The surface that this minibinder covers on its target, a DNA-binding Lrp family transcriptional regulator from Actinomycetes, consists of a helix, a β-strand and the loop between them. It mixes aliphatic side chains with polar and basic ones.

Target sequence: MRPLDRTDARILLALDDDPAATVVALAERLGLARNTVQSRLRRLEADGALAPPSVRVRPGHAGMPVLAFLTLAIDQNDSAATIAEIRAVPEVLEMHAITGDGDLHVRVVAADNADLHRVTGCLLGCTGVVRSSTVISMVEVVPMRTAPMLGLIAGADARPRT

Starting sequence of the 87-residue binder: GIRANASPAFLRIALRHLAELRAFIRDDRDSLLDSYRDKDVFRFDIQFPEDGFRVIFEIYRDDDGEYRYRVRYENDDGNFLEEDAPI

Predicted starting complex, target first:
């Protein structure tokens, strides 16, 4: 795995700012050769540093305004099977194996509190899931984003102290 | 049975939640019991920040082997509403 360099970060920041930008537009904006932008993007995709584009739907507009974070305790006898069953639940948007008191941390959406009980029951019905603990997101304070991190690599936020 | 020690404001909201939970238990009874029998445990808690309390729910078997649930709604101020009833 090759770390991102300054040029990679500059290209990615420009693309994050305008995801519909063409290679020509990115190259002109950045003062780079068209072939440079194109080859960097190809490599970033091939290396897996840039994930394929996806549609990012806001769940509230899909009738699922409740966002909850679940910590699941699982029986360790067959965690791969447990993970596969949890993955099959459509309301699960994201899942991580964690340290601490639980085993899995899961991002879940639901239509309302009654629907959240249904989703919780589905997850507790998965093989090996023995307990869940849920906190509900009150408000999204900072959405998922990578631009500030890329700014460190690009040097865009470097400033003299005042 | 139901037990409570809480302000009227707490009880109004918690009783609405309990009605929703009872409907969920009624509608999904067989699935909930299957999960409990498979794992010998069924327990969750949910924090409801806008309502200012959490719910703790579990299924258990009593001394006679009958399936029951316990649910408790509580906040940090000592308010609670709890129910212990057959499934």
């Amino acid at each position: 795995m090759r770390p991102l360099d300054r040029t990679d970060a500059r290209i990615l920041l420009a693309l994050d700012d305008d995801p519909a930008a063409t290679v020509v537009a990115l190259a002109e904006r950045l003062g780079l050769a068209r072939n440079t932008v194109q080859s960097r993007l190809r490599r970033l995709e091939a290396d897996g540093a840039l994930a394929p584009p996806s549609v990012r739907v806001r769940p509230g507009h899909a009738g699922m305004p409740v966002l909850a974070f679940l910590t699941l305790a699982i029986d360790q006898n067959d965690s791969a099977a447990t993970i596969a069953e949890i993955r099959a639940v459509p309301e699960v948007l994201e899942m991580h194996a964690i340290t601490g008191d639980g085993d899995l941390h899961v991002r879940v959406v639901a239509a309302d509190n009654a629907d959240l009980h249904r989703v919780t029951g589905c997850l507790l019905g998965c093989t090996g899931v023995v307990r869940s603990s849920t906190v509900i997101s009150m408000v999204e304070v900072v959405p998922m984003r990578t631009a500030p991190m890329l700014g460190l690599i690009a040097g865009a936020d470097a400033r003299p102290r005042t | 049975g139901i037990r409570a020690n809480a302000s009227p404001a707490f009880l109004r909201i918690a009783l609405r939640h309990l009605a929703e939970l009872r409907a969920f238990i009624r509608d999904d009874r067989d699935s909930l019991l299957d999960s409990y029998r498979d794992k010998d445990v069924f327990r969750f808690d949910i924090q409801f920040p806008e309502d200012g309390f959490r719910v703790i729910f579990e299924i258990y078997r009593d001394d006679d082997g009958e399936y029951r649930y316990r649910v408790r709604y509580e906040n940090d101020d000592g308010n609670f509403l709890e129910e212990d009833a057959p499934i």

All structures and binding outcomes here are computed predictions rather than measurements. Each step mutates the working design, the best variant so far, and is compared with it.

The first step is Arg43Ile/Pro49Tyr, which changes the binder's second strand and the loop after it. The starting design cannot be placed reliably on the target, so neither original residue has known contacts. The variant ranks lower. Its placement is also uncertain, leaving the result unexplained.

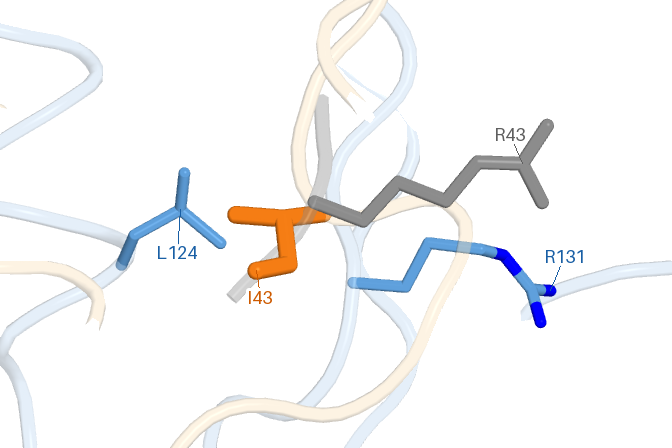
Arg43Ile, with the old side chain in gray, the new one in orange, and target Leu124 and Arg131 in blue. Here and below, any dashes link polar atoms that lie close in one sampled model; the discussion ignores those that don't recur across predictions.

Ile46Ser replaces a hydrophobic residue of the second strand, its contacts likewise undefined, with a small polar one. Predicted affinity decreases. Loss of nonpolar surface is a possible cause, but there is no dependable complex in which to check it.

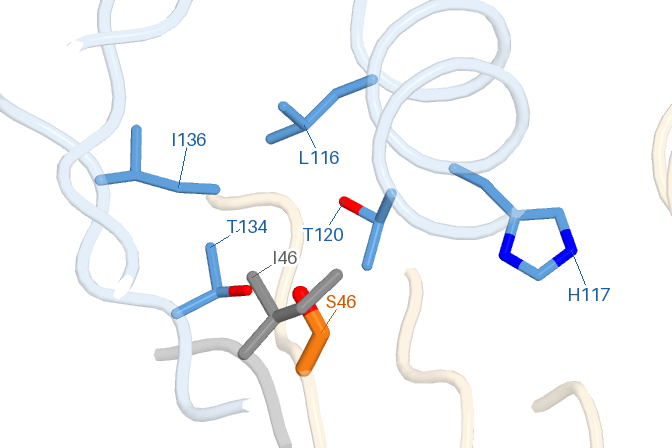
Ile46Ser with target Leu116, His117, Thr120, Thr134 and Ile136.

Lys39Val/Arg43Ile removes two positive charges without assignable partners, one in the binder's first helix and one in its second strand. The pair is predicted to be deleterious. The binding mode remains unresolved, and the two effects cannot be separated.

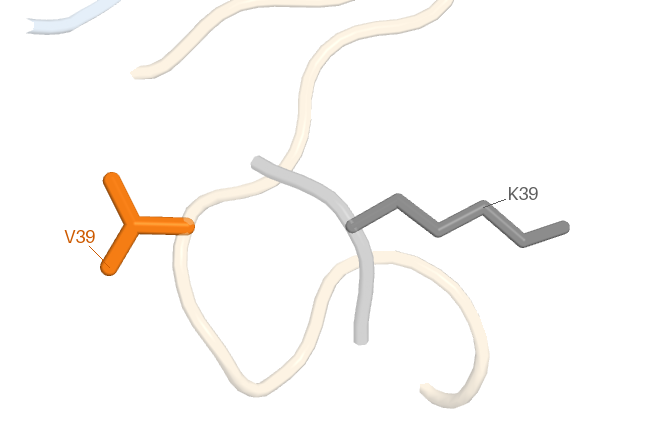
Lys39Val, with the old binder overlaid on the new pose and no target residue near enough to draw.

Arg43Glu reverses the charge at the same strand position, where the arginine's contacts are unknown. Predicted affinity increases, and the mutation enters the working design. The complex is now well defined: Glu43 lies against target Arg131 and forms a backbone-to-backbone hydrogen bond with target Ser132, as paired β-strands do. An acidic side chain probably suits the neighborhood of Arg131 better than a second arginine.

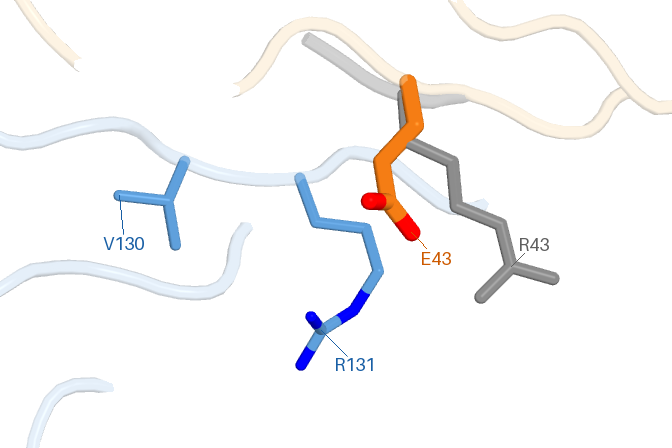
Arg43Glu with target Val130 and Arg131.

Val55Glu alters a residue of the binder's third strand that makes no consistent contact with the target. It is expected to enhance affinity greatly and is carried forward. Glu55 hydrogen-bonds to His117 on the target helix, suggesting that its length and carboxylate engage a partner that valine cannot.

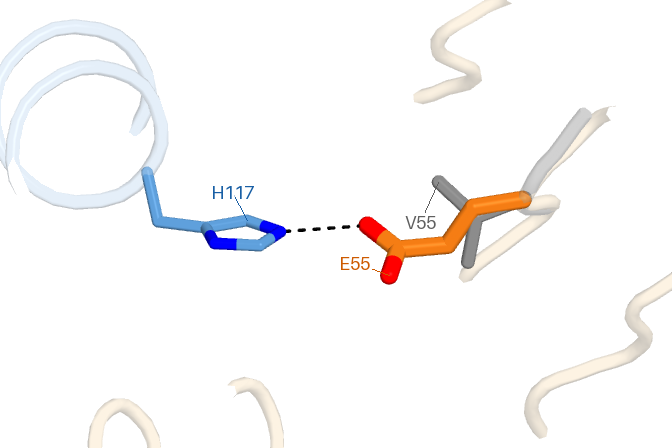
Val55Glu with target His117.

Phe48Arg/Glu55Tyr changes both that glutamate and a loop phenylalanine that rests against target Asn113 and Ile136. The variant ranks far lower. It no longer docks in a defined way, which could reflect the loss of aromatic packing, of the bond to target His117, or of both.

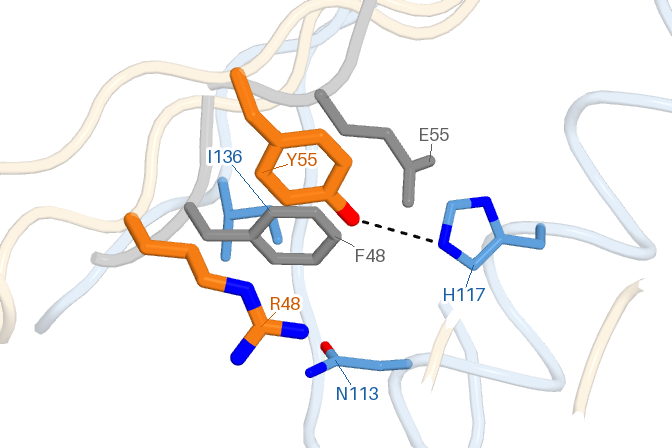
Phe48Arg/Glu55Tyr with target Asn113, His117 and Ile136.

Phe48Tyr adds a hydroxyl to the ring that contacts target Asn113 and Ile136. The mutation is predicted to be roughly neutral, and the working design keeps Phe48. Tyrosine preserves both contacts, so the site appears to accept either ring. Binder Glu20 also gains contacts with target Asn113 and Ala114, including a hydrogen bond to the latter's backbone, without evident benefit.

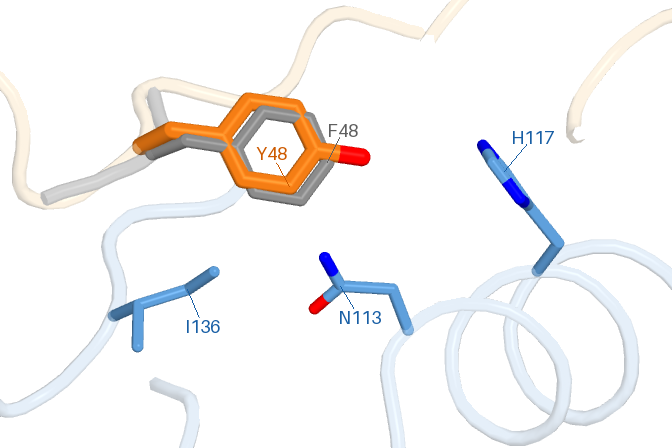
Phe48Tyr with target Asn113, His117 and Ile136.

Phe44Leu changes a second-strand residue that touches His117, Thr120 and Leu124 on the target helix and Ser132 on the target strand. Predicted affinity decreases sharply. Leucine retains only Thr120, while binder Asp45 loses its hydrogen bond to target Ser133 and binder Ile46 parts from target Leu116. Hydrophobicity alone seems insufficient: the broad ring probably fills the space between helix and strand and helps seat its neighbors.

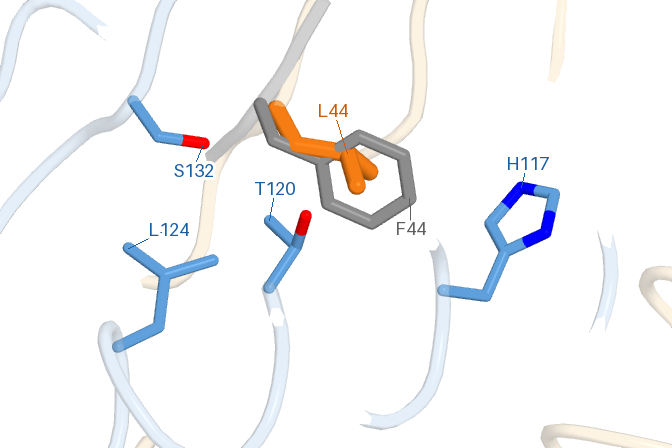
Phe44Leu with target His117, Thr120, Leu124 and Ser132.

Phe44His/Gln47Thr replaces the same ring along with binder Gln47, whose backbone pairs with target Thr134. The combination is predicted to be strongly deleterious. Thr47 keeps the backbone bond, but His44 reaches only target Leu124 and Ser132. Binder Phe42 shifts from target Leu124 to Val130, which binder Val41 no longer touches. The smaller, more polar ring is a plausible cause, although this step does not isolate it.

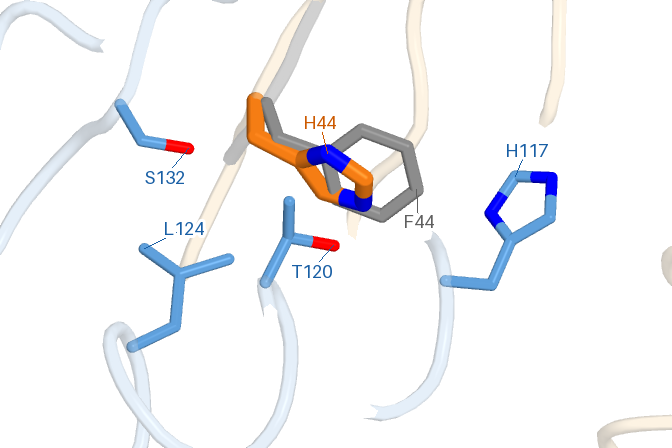
Phe44His with target His117, Thr120, Leu124 and Ser132.

Ile46Val trims one carbon from a side chain that, in the working design, meets target Leu116, Thr134 and Ile136. This is expected to reduce affinity substantially. Valine keeps the two strand contacts but misses Leu116, and binder Phe48 leaves target Asn113. A new backbone bond between binder Gln47 and target Ile136 does not compensate. Isoleucine's extra length apparently lets it reach the target helix.

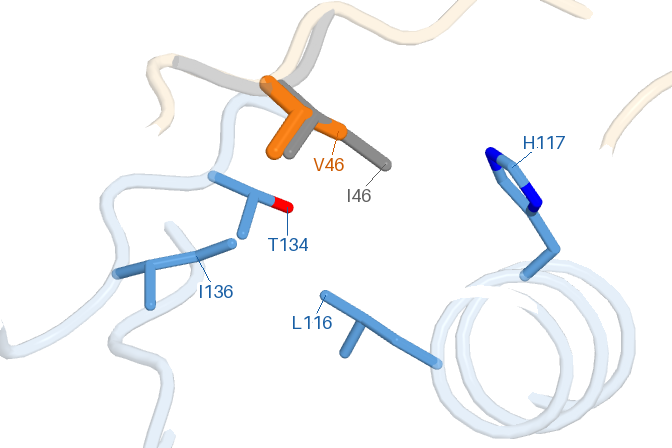
Ile46Val with target Leu116, His117, Thr134 and Ile136.

Leu21Lys/Glu55Ile changes two neighbors of target His117: Leu21, which grazes it from the binder's first helix, and Glu55, which hydrogen-bonds to it. The variant ranks far below the working design, and its position on the target becomes uncertain. Isoleucine cannot make the side-chain hydrogen bond, and lysine may be unwelcome near a basic part of the target. Either could be responsible.

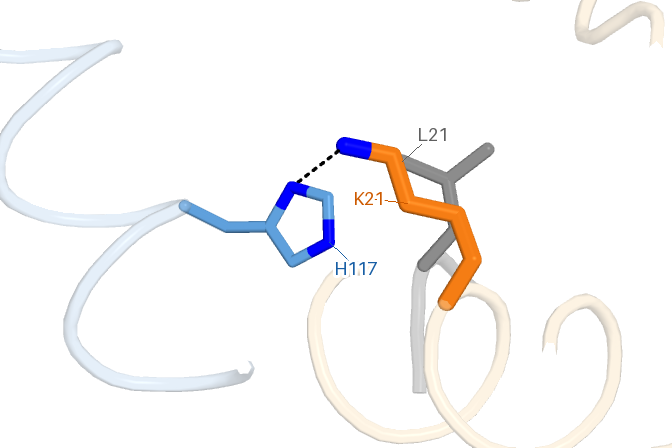
Leu21Lys with target His117.

Phe42Val substitutes a small branched side chain for the second-strand ring that leans on target Leu124. Predicted affinity decreases markedly. Valine only brushes target Leu124, Val129 and Val130. In addition, binder Val41 loses target Val130, and binder Phe44 loses target His117 and Ser132, so bulk at position 42 probably supports the packing on either side.

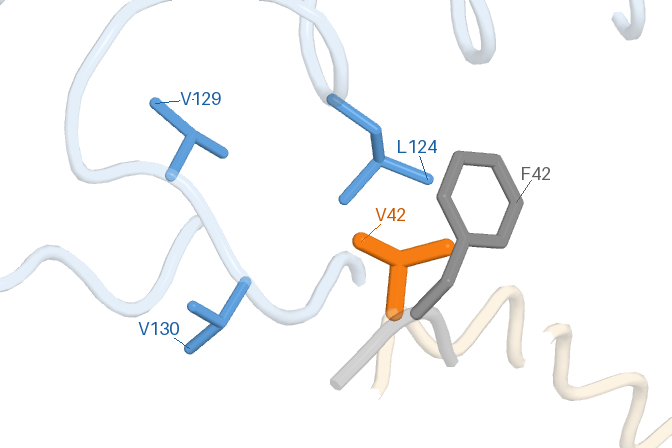
Phe42Val with target Leu124, Val129 and Val130.

Ser35Thr adds a methyl group to a first-helix residue in light contact with target Leu124 and Gly125. The variant ranks much lower. Threonine sits against Gly125, but binder Val41 separates from target Val130 and binder Glu43 loses its backbone bond to target Ser132. The added bulk may nudge the binder away from the target strand.

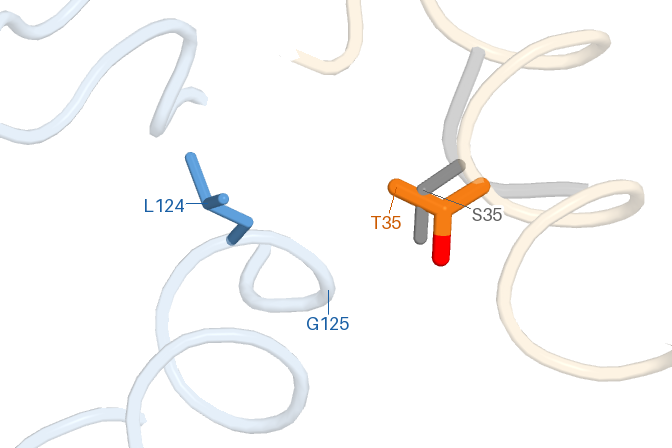
Ser35Thr with target Leu124 and Gly125.

Asp38Arg/Asp40Gly replaces two aspartates, in the binder's first helix and the following loop, neither of which has a persistent target contact. The pair is predicted to be beneficial and joins the working design. Arg38 hydrogen-bonds to the backbone of target Gly125, while Gly40 remains without a steady partner. Arginine may suit the exposed carbonyls at the end of the target helix, and glycine may ease the binder's turn, but neither can be credited alone.

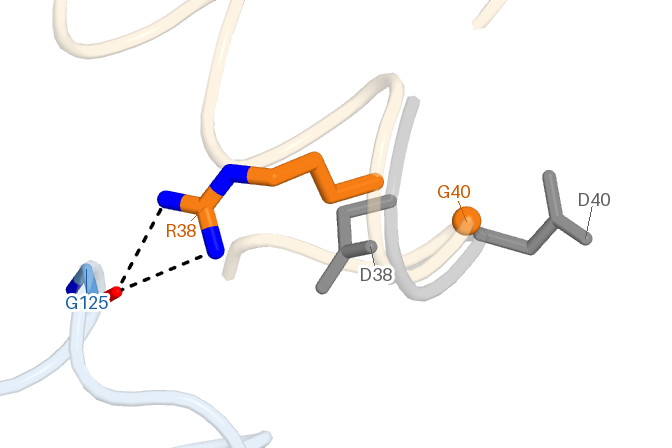
Asp38Arg/Asp40Gly with target Gly125.

Phe44Asn puts a small amide in place of the ring that spans target His117, Thr120, Leu124 and Ser132. It is expected to reduce affinity greatly. Asn44 hydrogen-bonds to Thr120 and touches Leu124, and binder Ser35, Lys39 and Glu55 gain contacts. However, binder Asp45 loses its bond to target Ser133, and binder Ile46 loses target Leu116 and Ile136. As with leucine and histidine, the smaller residue seems unable to fill the site.

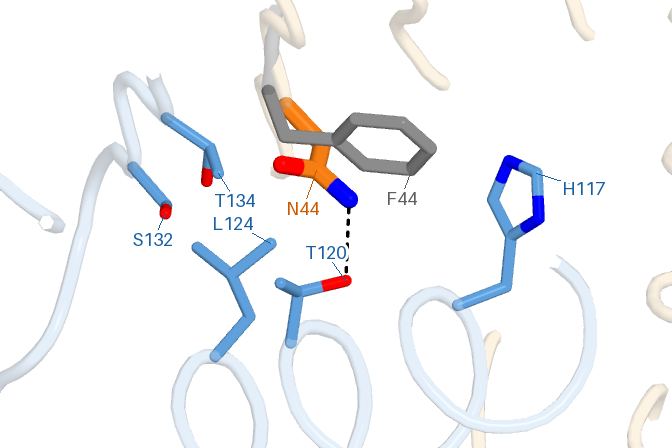
Phe44Asn with target His117, Thr120, Leu124, Ser132 and Thr134.

The best design overall is Asp38Arg/Asp40Gly/Arg43Glu/Val55Glu, which ranks far higher than the start and has a confidently predicted interface.

Its sequence is: GIRANASPAFLRIALRHLAELRAFIRDDRDSLLDSYRRKGVFEFDIQFPEDGFREIFEIYRDDDGEYRYRVRYENDDGNFLEEDAPI

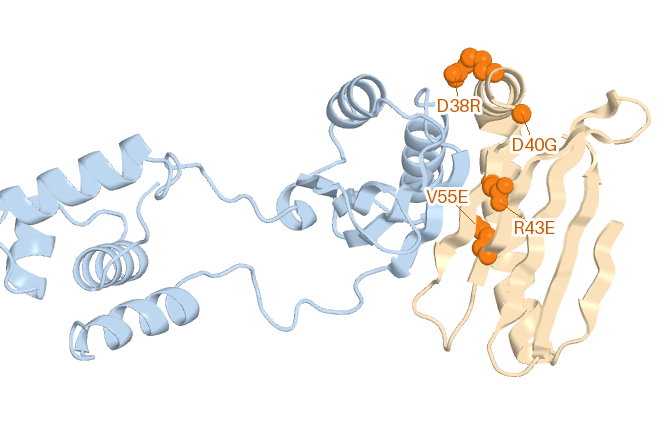
The final complex, with the target in pale blue, the binder in pale orange, and side chains that differ from the start as orange spheres.

Against this target, the predictions favor a binder strand that pairs with the target's own, joining the backbones of binder Glu43, Asp45 and Gln47 to target Ser132 and Thr134. The intervening side chains need bulk and nonpolar surface: phenylalanine at binder position 42 against target Leu124, phenylalanine at 44 between the target's helix and strand, and isoleucine at 46 reaching target Leu116. At binder position 48, either phenylalanine or tyrosine serves beside target Asn113 and Ile136.

Around this core, the predictions favor glutamate at binder position 43 next to target Arg131 and glutamate at 55 bonded to target His117. They also favor binder Arg38, introduced together with Gly40, which joins binder Lys39 in bonding to the backbone where the target helix ends. The changes to avoid are smaller side chains at binder positions 42, 44 and 46, even hydrophobic ones, the extra branch of threonine at 35, and combinations that give up Glu55.